Q: The target is the small subunit of a bacterial acetolactate synthase, with this sequence: MKKLYTISAFTENSPGVLHRITVMFTRRKINIESLTVSETEKEGTSRFTIVVKVEENLVRTIVKQINRIIEVKAVYAYLDEDLVFKEIAFIRVKSSTPEDRSRVEQHAHWYGAKVVYAEPGSLVLETTGTSDEIKSLLRLLEAHGVEEFIQSGRIAIAKHKNGTPDRRPVITAESEVLS

The starting design is a 63-residue minibinder: GKVYSKDFEINGIEISAVYDEERKVLSIFLKRKNRKYAIFIDFEGEKPKIEIFDLTEGKWLLQ

Co-folded model of the target and the binder:
């Protein structure tokens, strides 16, 4: 059974690390749903946040193989229930008349989105949320005409610190003996 | 599709093999002495496509 996993890999910040990590997915014909790379609170360390939909035993294999990359310091895989996660999006929406513009601004307000740029005939909205929340706003705005939609990759932080006792498994490279 | 895996060792060579039935990819991790390799065999086409990645040096050997 396939599930949505978020893989967090902590790496040295060096050229070629992205390629080495992504090989583990592309050569297995695994579609990467989202990929984000950012610095961390620890100097010299980057964080890769990679979202995939795969079987549990496959994600366990991927985590182990990413951990074998020399630049990789630690790798974890999480289910959504173990995370706080968000994305940011920009949506360019048609606003041909003052009435259209007013309606778009009202819908943006309802979803906590804000107008960040206005031009003749369109508005650019900024919103943050889960992918589902962003999709809900996008569906509402389609009636006005969506001219452009840009969505970030996921950022996520674990609800529970790694190493804290917890009944739910966090998939790590230090898995038990394989069957 | 199912994912099959098996770990074993032959004469100091550590081997981990994983076959993904749905994606038709066999991946093989090898560790010998201080060297690590990943082999990917794609069975999708008429003939297998083989690629070898040197995990120790971070580069492709056969592509």
């Amino acid at each position: 059974m396939k599930k949505l996993y978020t893989i967090s890999a902590f790496t040295e910040n060096s050229p070629g690390v992205l390629h080495r990590i992504t090989v583990m997915f592309t050569r297995r014909k695994i579609n990467i749903e989202s990929l984000t790379v950012s610095e961390t609170e620890k100097e010299g360390t980057s964080r890769f946040t990679i979202v995939v939909k795969v079987e549990e035993n496959l994600v366990r294999t991927i985590v182990k193989q990413i951990n074998r990359i020399i630049e990789v310091k630690a790798v974890y895989a999480y289910l959504d229930e173990d995370l706080v996660f968000k994305e940011i999006a920009f949506i360019r929406v048609k606003s041909s008349t003052p009435e259209d513009r007013s309606r778009v601004e009202q819908h943006a307000h309802w979803y906590g989105a804000k107008v960040v740029y206005a031009e003749p005939g369109s508005l650019v909205l900024e919103t943050t949320g889960t992918s589902d929340e962003i999709k809900s706003l996008l569906r509402l705005l389609e009636a006005h005409g969506v001219e452009e939609f840009i969505q970030s990759g996921r950022i996520a932080i674990a609800k529970h610190k790694n190493g804290t006792p917890d009944r739910r498994p966090v998939i790590t490279a230090e898995s038990e003996v394989l069957s | 599709g199912k994912v099959y895996s098996k770990d074993f060792e032959i004469n100091g060579i550590e081997i981990s093999a994983v076959y993904d039935e749905e994606r038709k990819v066999l991946s093989i991790f090898l560790k010998r002495k201080n060297r690590k390799y990943a082999i990917f065999i794609d069975f999708e086409g008429e003939k297998p496509k083989i690629e070898i990645f040197d995990l120790t040096e971070g580069k492709w050997l056969l592509q």

How does it sit?

A: Every structure and binding effect here is a computational judgment from a modelled interface, and nothing is measured. The binder lays its strands across the target's helices and neighboring loops. Its Phe40, Phe53, Leu55 and Trp60 cover a patch formed by the target's Arg20, Val23, Met24, Arg27 and Arg28. Its Asp42 and Glu44 form salt bridges with target Lys29, and its Glu51 forms one with target Arg27.

Q: What does Gly58Leu, in the binder's sixth strand, do?

A: The mutant scores below the starting design. The glycine only grazes target Arg20, and with leucine the binder cannot be placed reliably. Leucine may crowd the spot or disfavor a backbone shape that glycine allows.

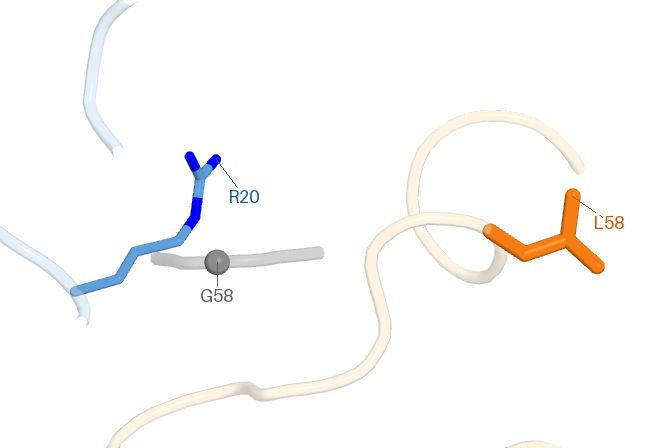
Gly58Leu near target Arg20, laid onto the earlier pose, with the old side chain gray, the new one orange and target residues blue. Each close-up shows one of several predicted models, with close polar atoms joined by dashes; the description keeps to bonds found in a majority of the models.

Q: What about Val3Asn, Arg23Tyr, Glu57Asp and Trp60Gln together?

A: Binding is predicted to be weaker, and the pose becomes uncertain. Originally, binder Val3 rests against target Glu55 and Asn57, binder Arg23 pairs with that Glu55, binder Glu57 makes a backbone hydrogen bond to target Arg20, and binder Trp60 covers target Val23 and Arg27. Losing nonpolar surface and a charge pair could hurt, but no single substitution can be blamed.

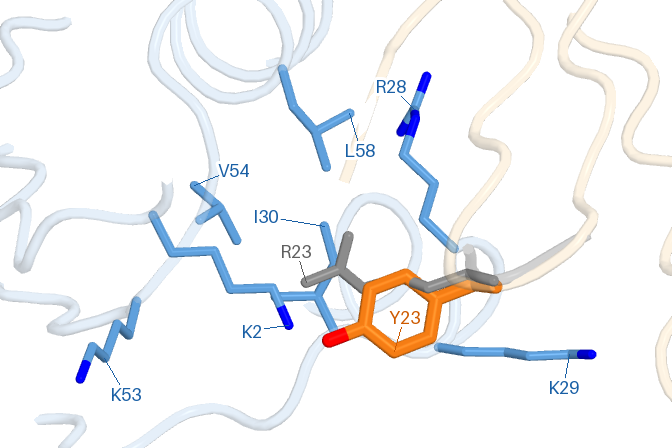
Arg23Tyr laid onto the earlier pose, near target Lys2, Lys29 and Ile30.

Q: And Arg23Thr alone, in that binder loop?

A: It scores about level with the starting design, which stays. Threonine keeps the backbone hydrogen bond and packing with target Lys29. It gives up the salt bridge to target Glu55 and contact with Ile30, but also removes a positive charge near target Lys2, so the effects may cancel.

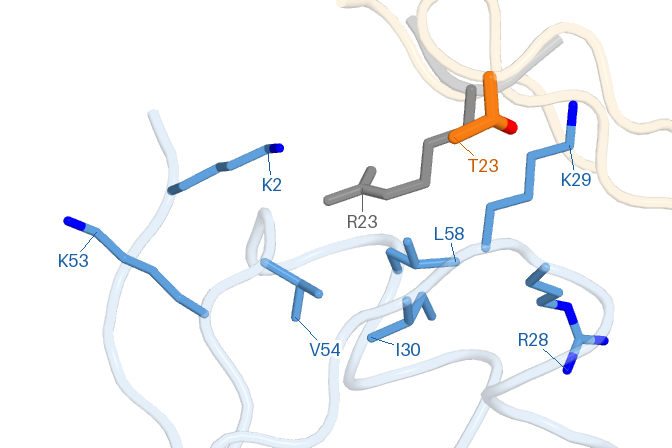
Arg23Thr with target Lys2, Lys29 and Ile30.

Q: How does Phe40Ile, in the fourth strand, fare?

A: Predicted binding is essentially unchanged, and it is not kept. The phenylalanine spans target Val23, Arg27 and Arg28, whereas isoleucine reaches only Arg27. Binder Phe29 shifts from target Arg68 to Met24, which may compensate.

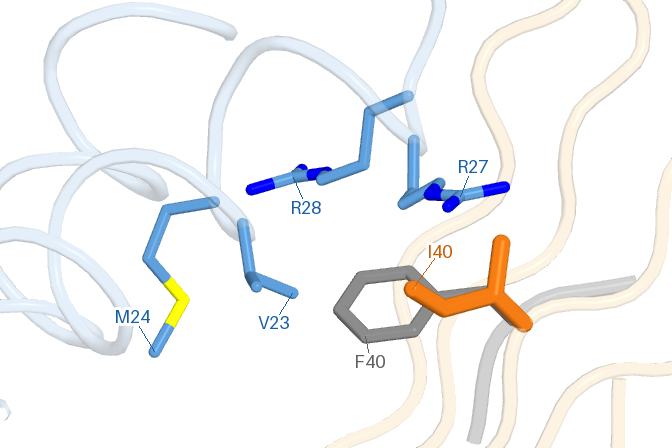
Phe40Ile with target Val23, Met24, Arg27 and Arg28.

Q: What happens with Val25Ala, Phe29Trp, Glu51Tyr and Leu55Glu?

A: This mutant is predicted to bind more weakly, with no dependable placement. It shrinks the valine beside target Arg28 and Lys29, enlarges the ring against target Arg68, removes the acid paired with target Arg27, and puts a charge where leucine met target Met24. Any of these could contribute.

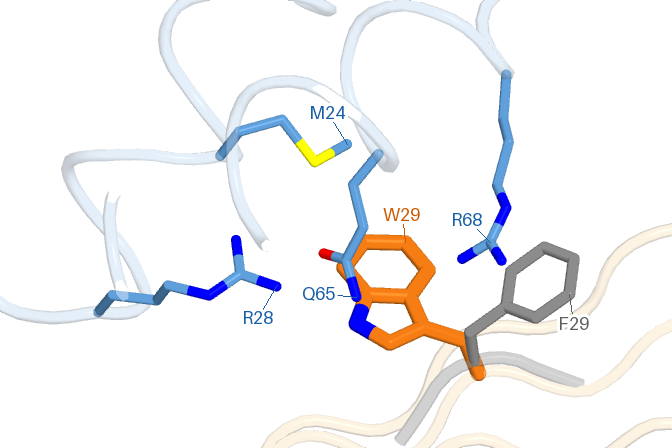
Phe29Trp laid onto the earlier pose, with target Met24, Arg28, Gln65 and Arg68.

Q: And Ser5Glu, Ser16Asp and Leu55Ala?

A: The mutant scores far above the starting design and becomes the working design. Neither serine, in the first and second strands, had a lasting target contact. Both new acids form salt bridges with target Lys64, and Asp16 also hydrogen-bonds to target Gln65. Binder Ala55 gives up target Met24, which binder Phe29 now touches. Matching acids to a basic helix is the likeliest explanation, though the substitutions are not separated.

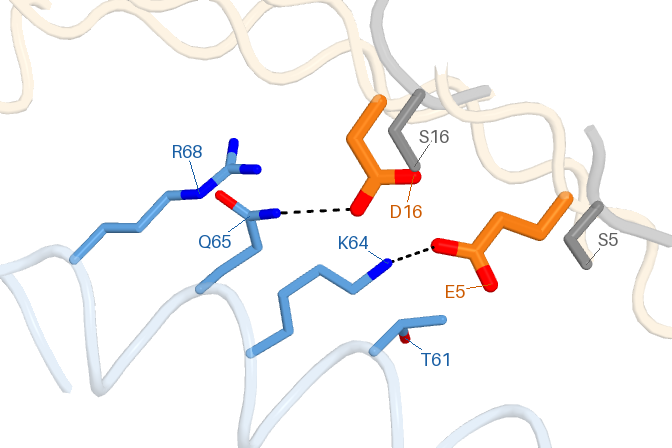
Ser5Glu and Ser16Asp with target Thr61, Lys64, Gln65 and Arg68.

Q: What does Asp42Gln, in the fourth strand, do to that design?

A: It is predicted to bind far more weakly, so Asp42 stays. Glutamine still lies against target Lys29 but cannot form the salt bridge, and binder Arg23 loses its backbone hydrogen bond to that lysine. New salt bridges from binder Asp7 and Asp16 to target Arg68 do not make up for it, suggesting that the charge at position 42 anchors this region.

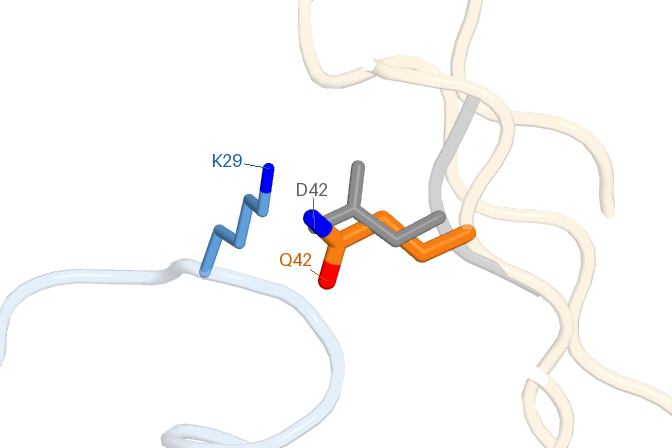
Asp42Gln with target Lys29.

Q: What about Val3Ile, Ser27Thr, Lys36Ala and Ala55Leu?

A: Tighter binding is predicted, and all are carried forward. Binder Ile3 touches target Asn57 and Leu58, as valine did. Binder Thr27 settles against target Arg28, which serine only brushed. Alanine at 36 removes a lysine from beside target Arg68, perhaps easing repulsion. The restored Leu55 contacts target Met24 and Ile69, while its backbone hydrogen-bonds to target Arg20. Fuller packing plausibly helps, but the credit belongs to the group.

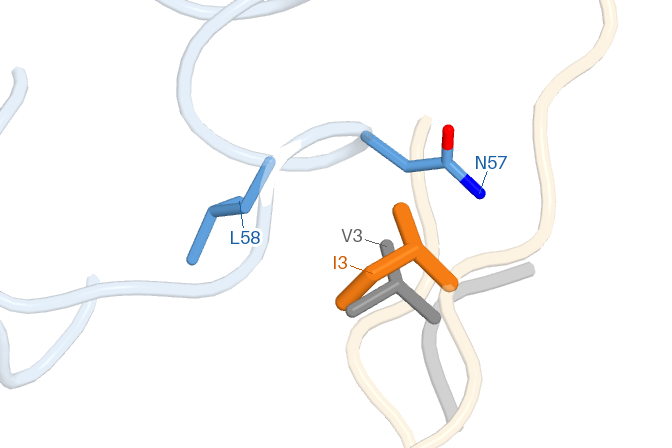
Val3Ile with target Asn57 and Leu58.

Q: And Gly1Arg, at the binder's amino terminus?

A: That scores below the working design. The glycine's backbone hydrogen bond to target Glu55 disappears, and arginine finds no stable partner. Added positive charge may be unwelcome on this largely basic surface.

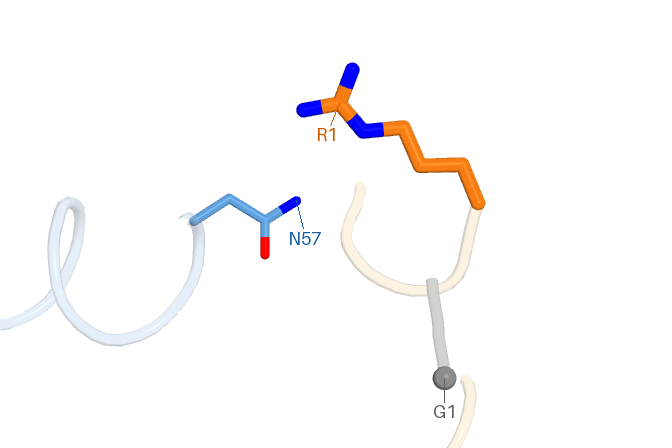
Gly1Arg near target Asn57, with the old binder laid onto the new pose.

Q: How does Phe29Val, in the third strand, fare?

A: It is predicted to bind more tightly and becomes the working design. Valine touches target Gln65 and Arg68 just as phenylalanine did, while binder Asn34 gains contact with target Ile70 and binder Arg23 adds a hydrogen bond to the backbone of target Lys29. A compact, branched side chain suits a strand and may let the surfaces settle together better.

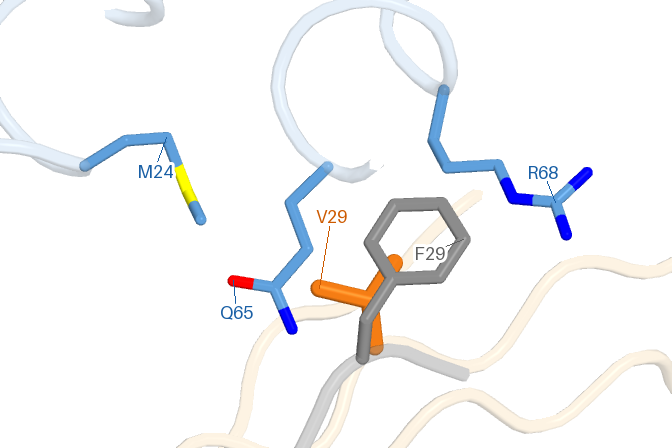
Phe29Val with target Met24, Gln65 and Arg68.

Q: What comes of Glu5Asp, Val25Ala, Asn34Asp and Leu55Thr?

A: The mutant falls far below the working design in predicted binding. The shorter Asp5 loses the salt bridges to target Arg60 and Lys64, which suggests that reach matters as well as charge. Ala25 loses target Lys29, Asp34 loses target Ile70, and Thr55 only skims target Arg20 and Met24. Every changed position gives something up, so their shares are unknown.

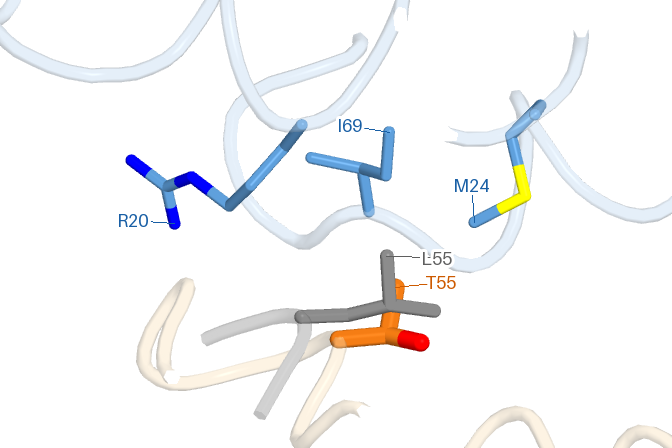
Leu55Thr with target Arg20, Met24 and Ile69.

Q: And Trp60Tyr, in the sixth strand?

A: The prediction is weaker binding, so tryptophan stays. Its broad ring lies against target Val23 and Arg27, while tyrosine scarcely reaches either. The smaller ring apparently covers too little of this patch.

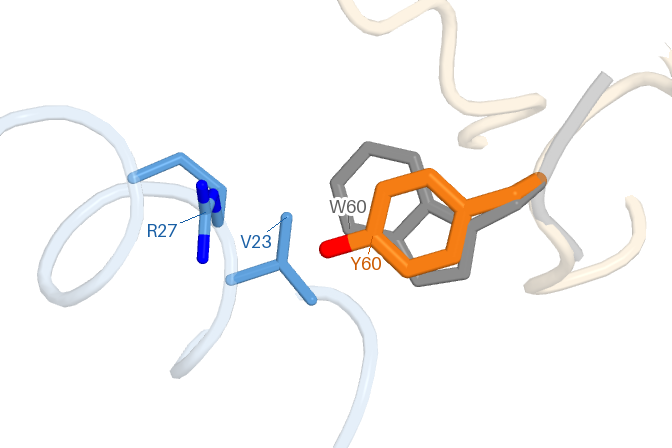
Trp60Tyr with target Val23 and Arg27.

Q: What does Asn34Lys, in a binder loop, change?

A: It scores about the same as the working design and is not adopted. Both side chains touch target Ile70, so the contact seems to tolerate either a neutral amide or a long basic side chain.

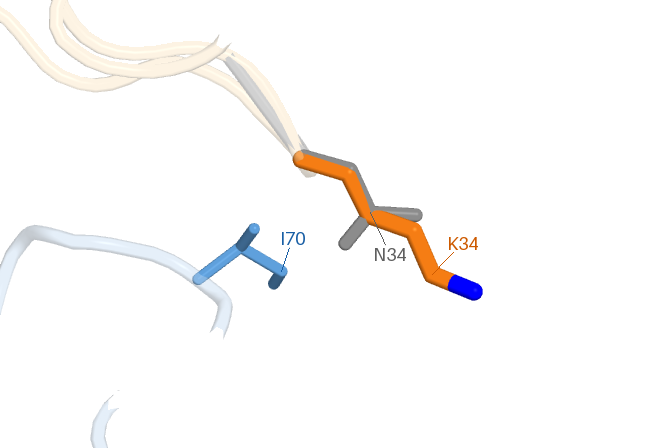
Asn34Lys with target Ile70.

Q: What about the loop substitution Thr56Val?

A: The mutant is predicted to bind far more weakly. The backbone hydrogen bond to target Arg20 survives, so this residue's own contacts do not explain the drop. However, binder Phe40 and Leu55 both lose target Met24, and binder Asn34 loses target Ile70. Valine resembles threonine in shape but lacks its hydroxyl, which may help hold the loop in position.

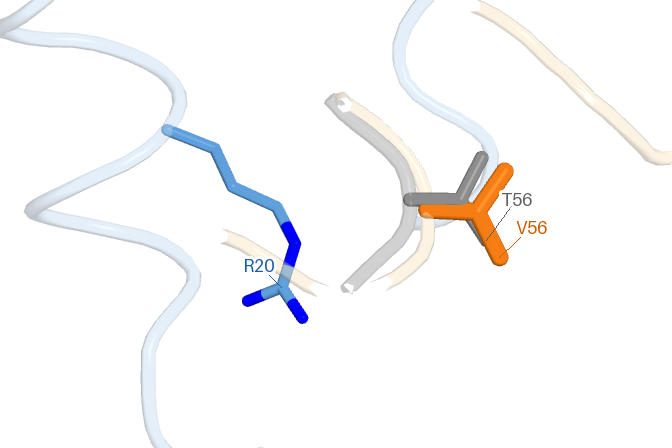
Thr56Val with target Arg20.

Q: And Glu14Val, Arg23His and Phe53Leu?

A: Together they score far below the working design, and the pose is unresolved. Beforehand, binder Glu14 pairs with target Arg68, binder Arg23 engages target Lys29 and Glu55, and binder Phe53 covers target His19, Arg20 and Val23. Since threonine was tolerated at 23 earlier, the lost acid or ring may matter more, but neither is tested alone.

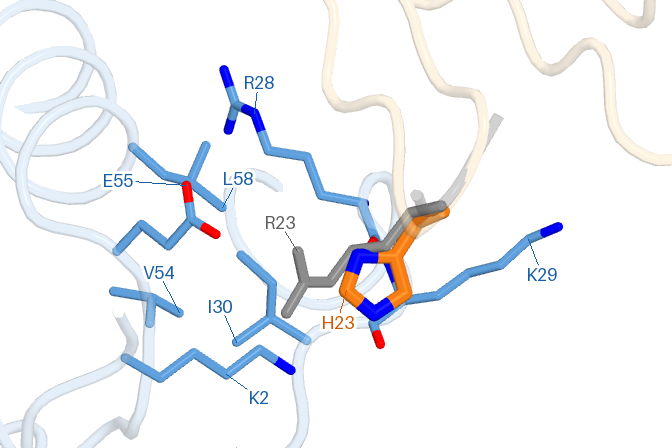
Arg23His with target Lys2, Lys29, Ile30 and Glu55.

Q: Which design comes out best overall?

A: The working design reached with Phe29Val, which scores far above the start and has a confidently predicted interface. It carries Val3Ile, Ser5Glu, Ser16Asp, Ser27Thr, Phe29Val and Lys36Ala, with leucine back at 55.

Its sequence is: GKIYEKDFEINGIEIDAVYDEERKVLTIVLKRKNRAYAIFIDFEGEKPKIEIFDLTEGKWLLQ

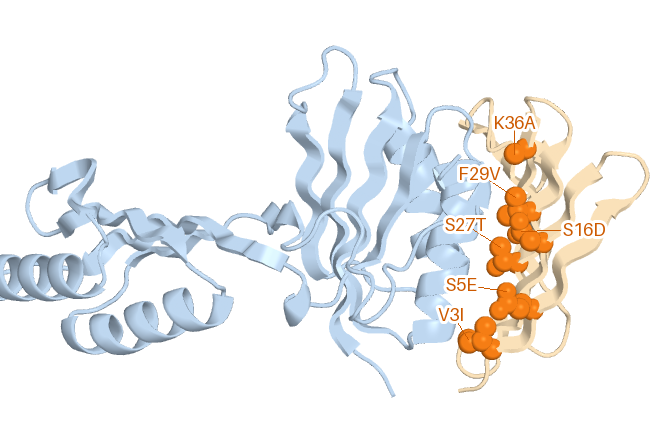
The final complex, with the target pale blue, the binder pale orange and side chains that differ from the start as orange spheres.

Q: What does this target want from a binder?

A: The predictions favor acids facing its basic residues. The clearest case is binder Asp42, alongside Glu44, at target Lys29. In the final model, binder Glu5 also reaches target Arg60 and Lys64, Asp7 meets Lys64, Glu14 and Asp16 meet Arg68, and Glu51 meets Arg27, though none is tested singly.

They also favor nonpolar cover over the target helix running from His19 to Arg28, supplied by binder Trp60, Phe53, Leu55 and Phe40, where isoleucine was also tolerated. Elsewhere on the binder, they prefer compact valine to phenylalanine at 29, threonine to valine at 56, and glycine to the bulkier residues tried at 1 and 58. Positions 23 and 34 allow some variety. The changes to avoid are neutralizing Asp42, shrinking Trp60, removing the Thr56 hydroxyl, and stripping several charge pairs or packing contacts at once.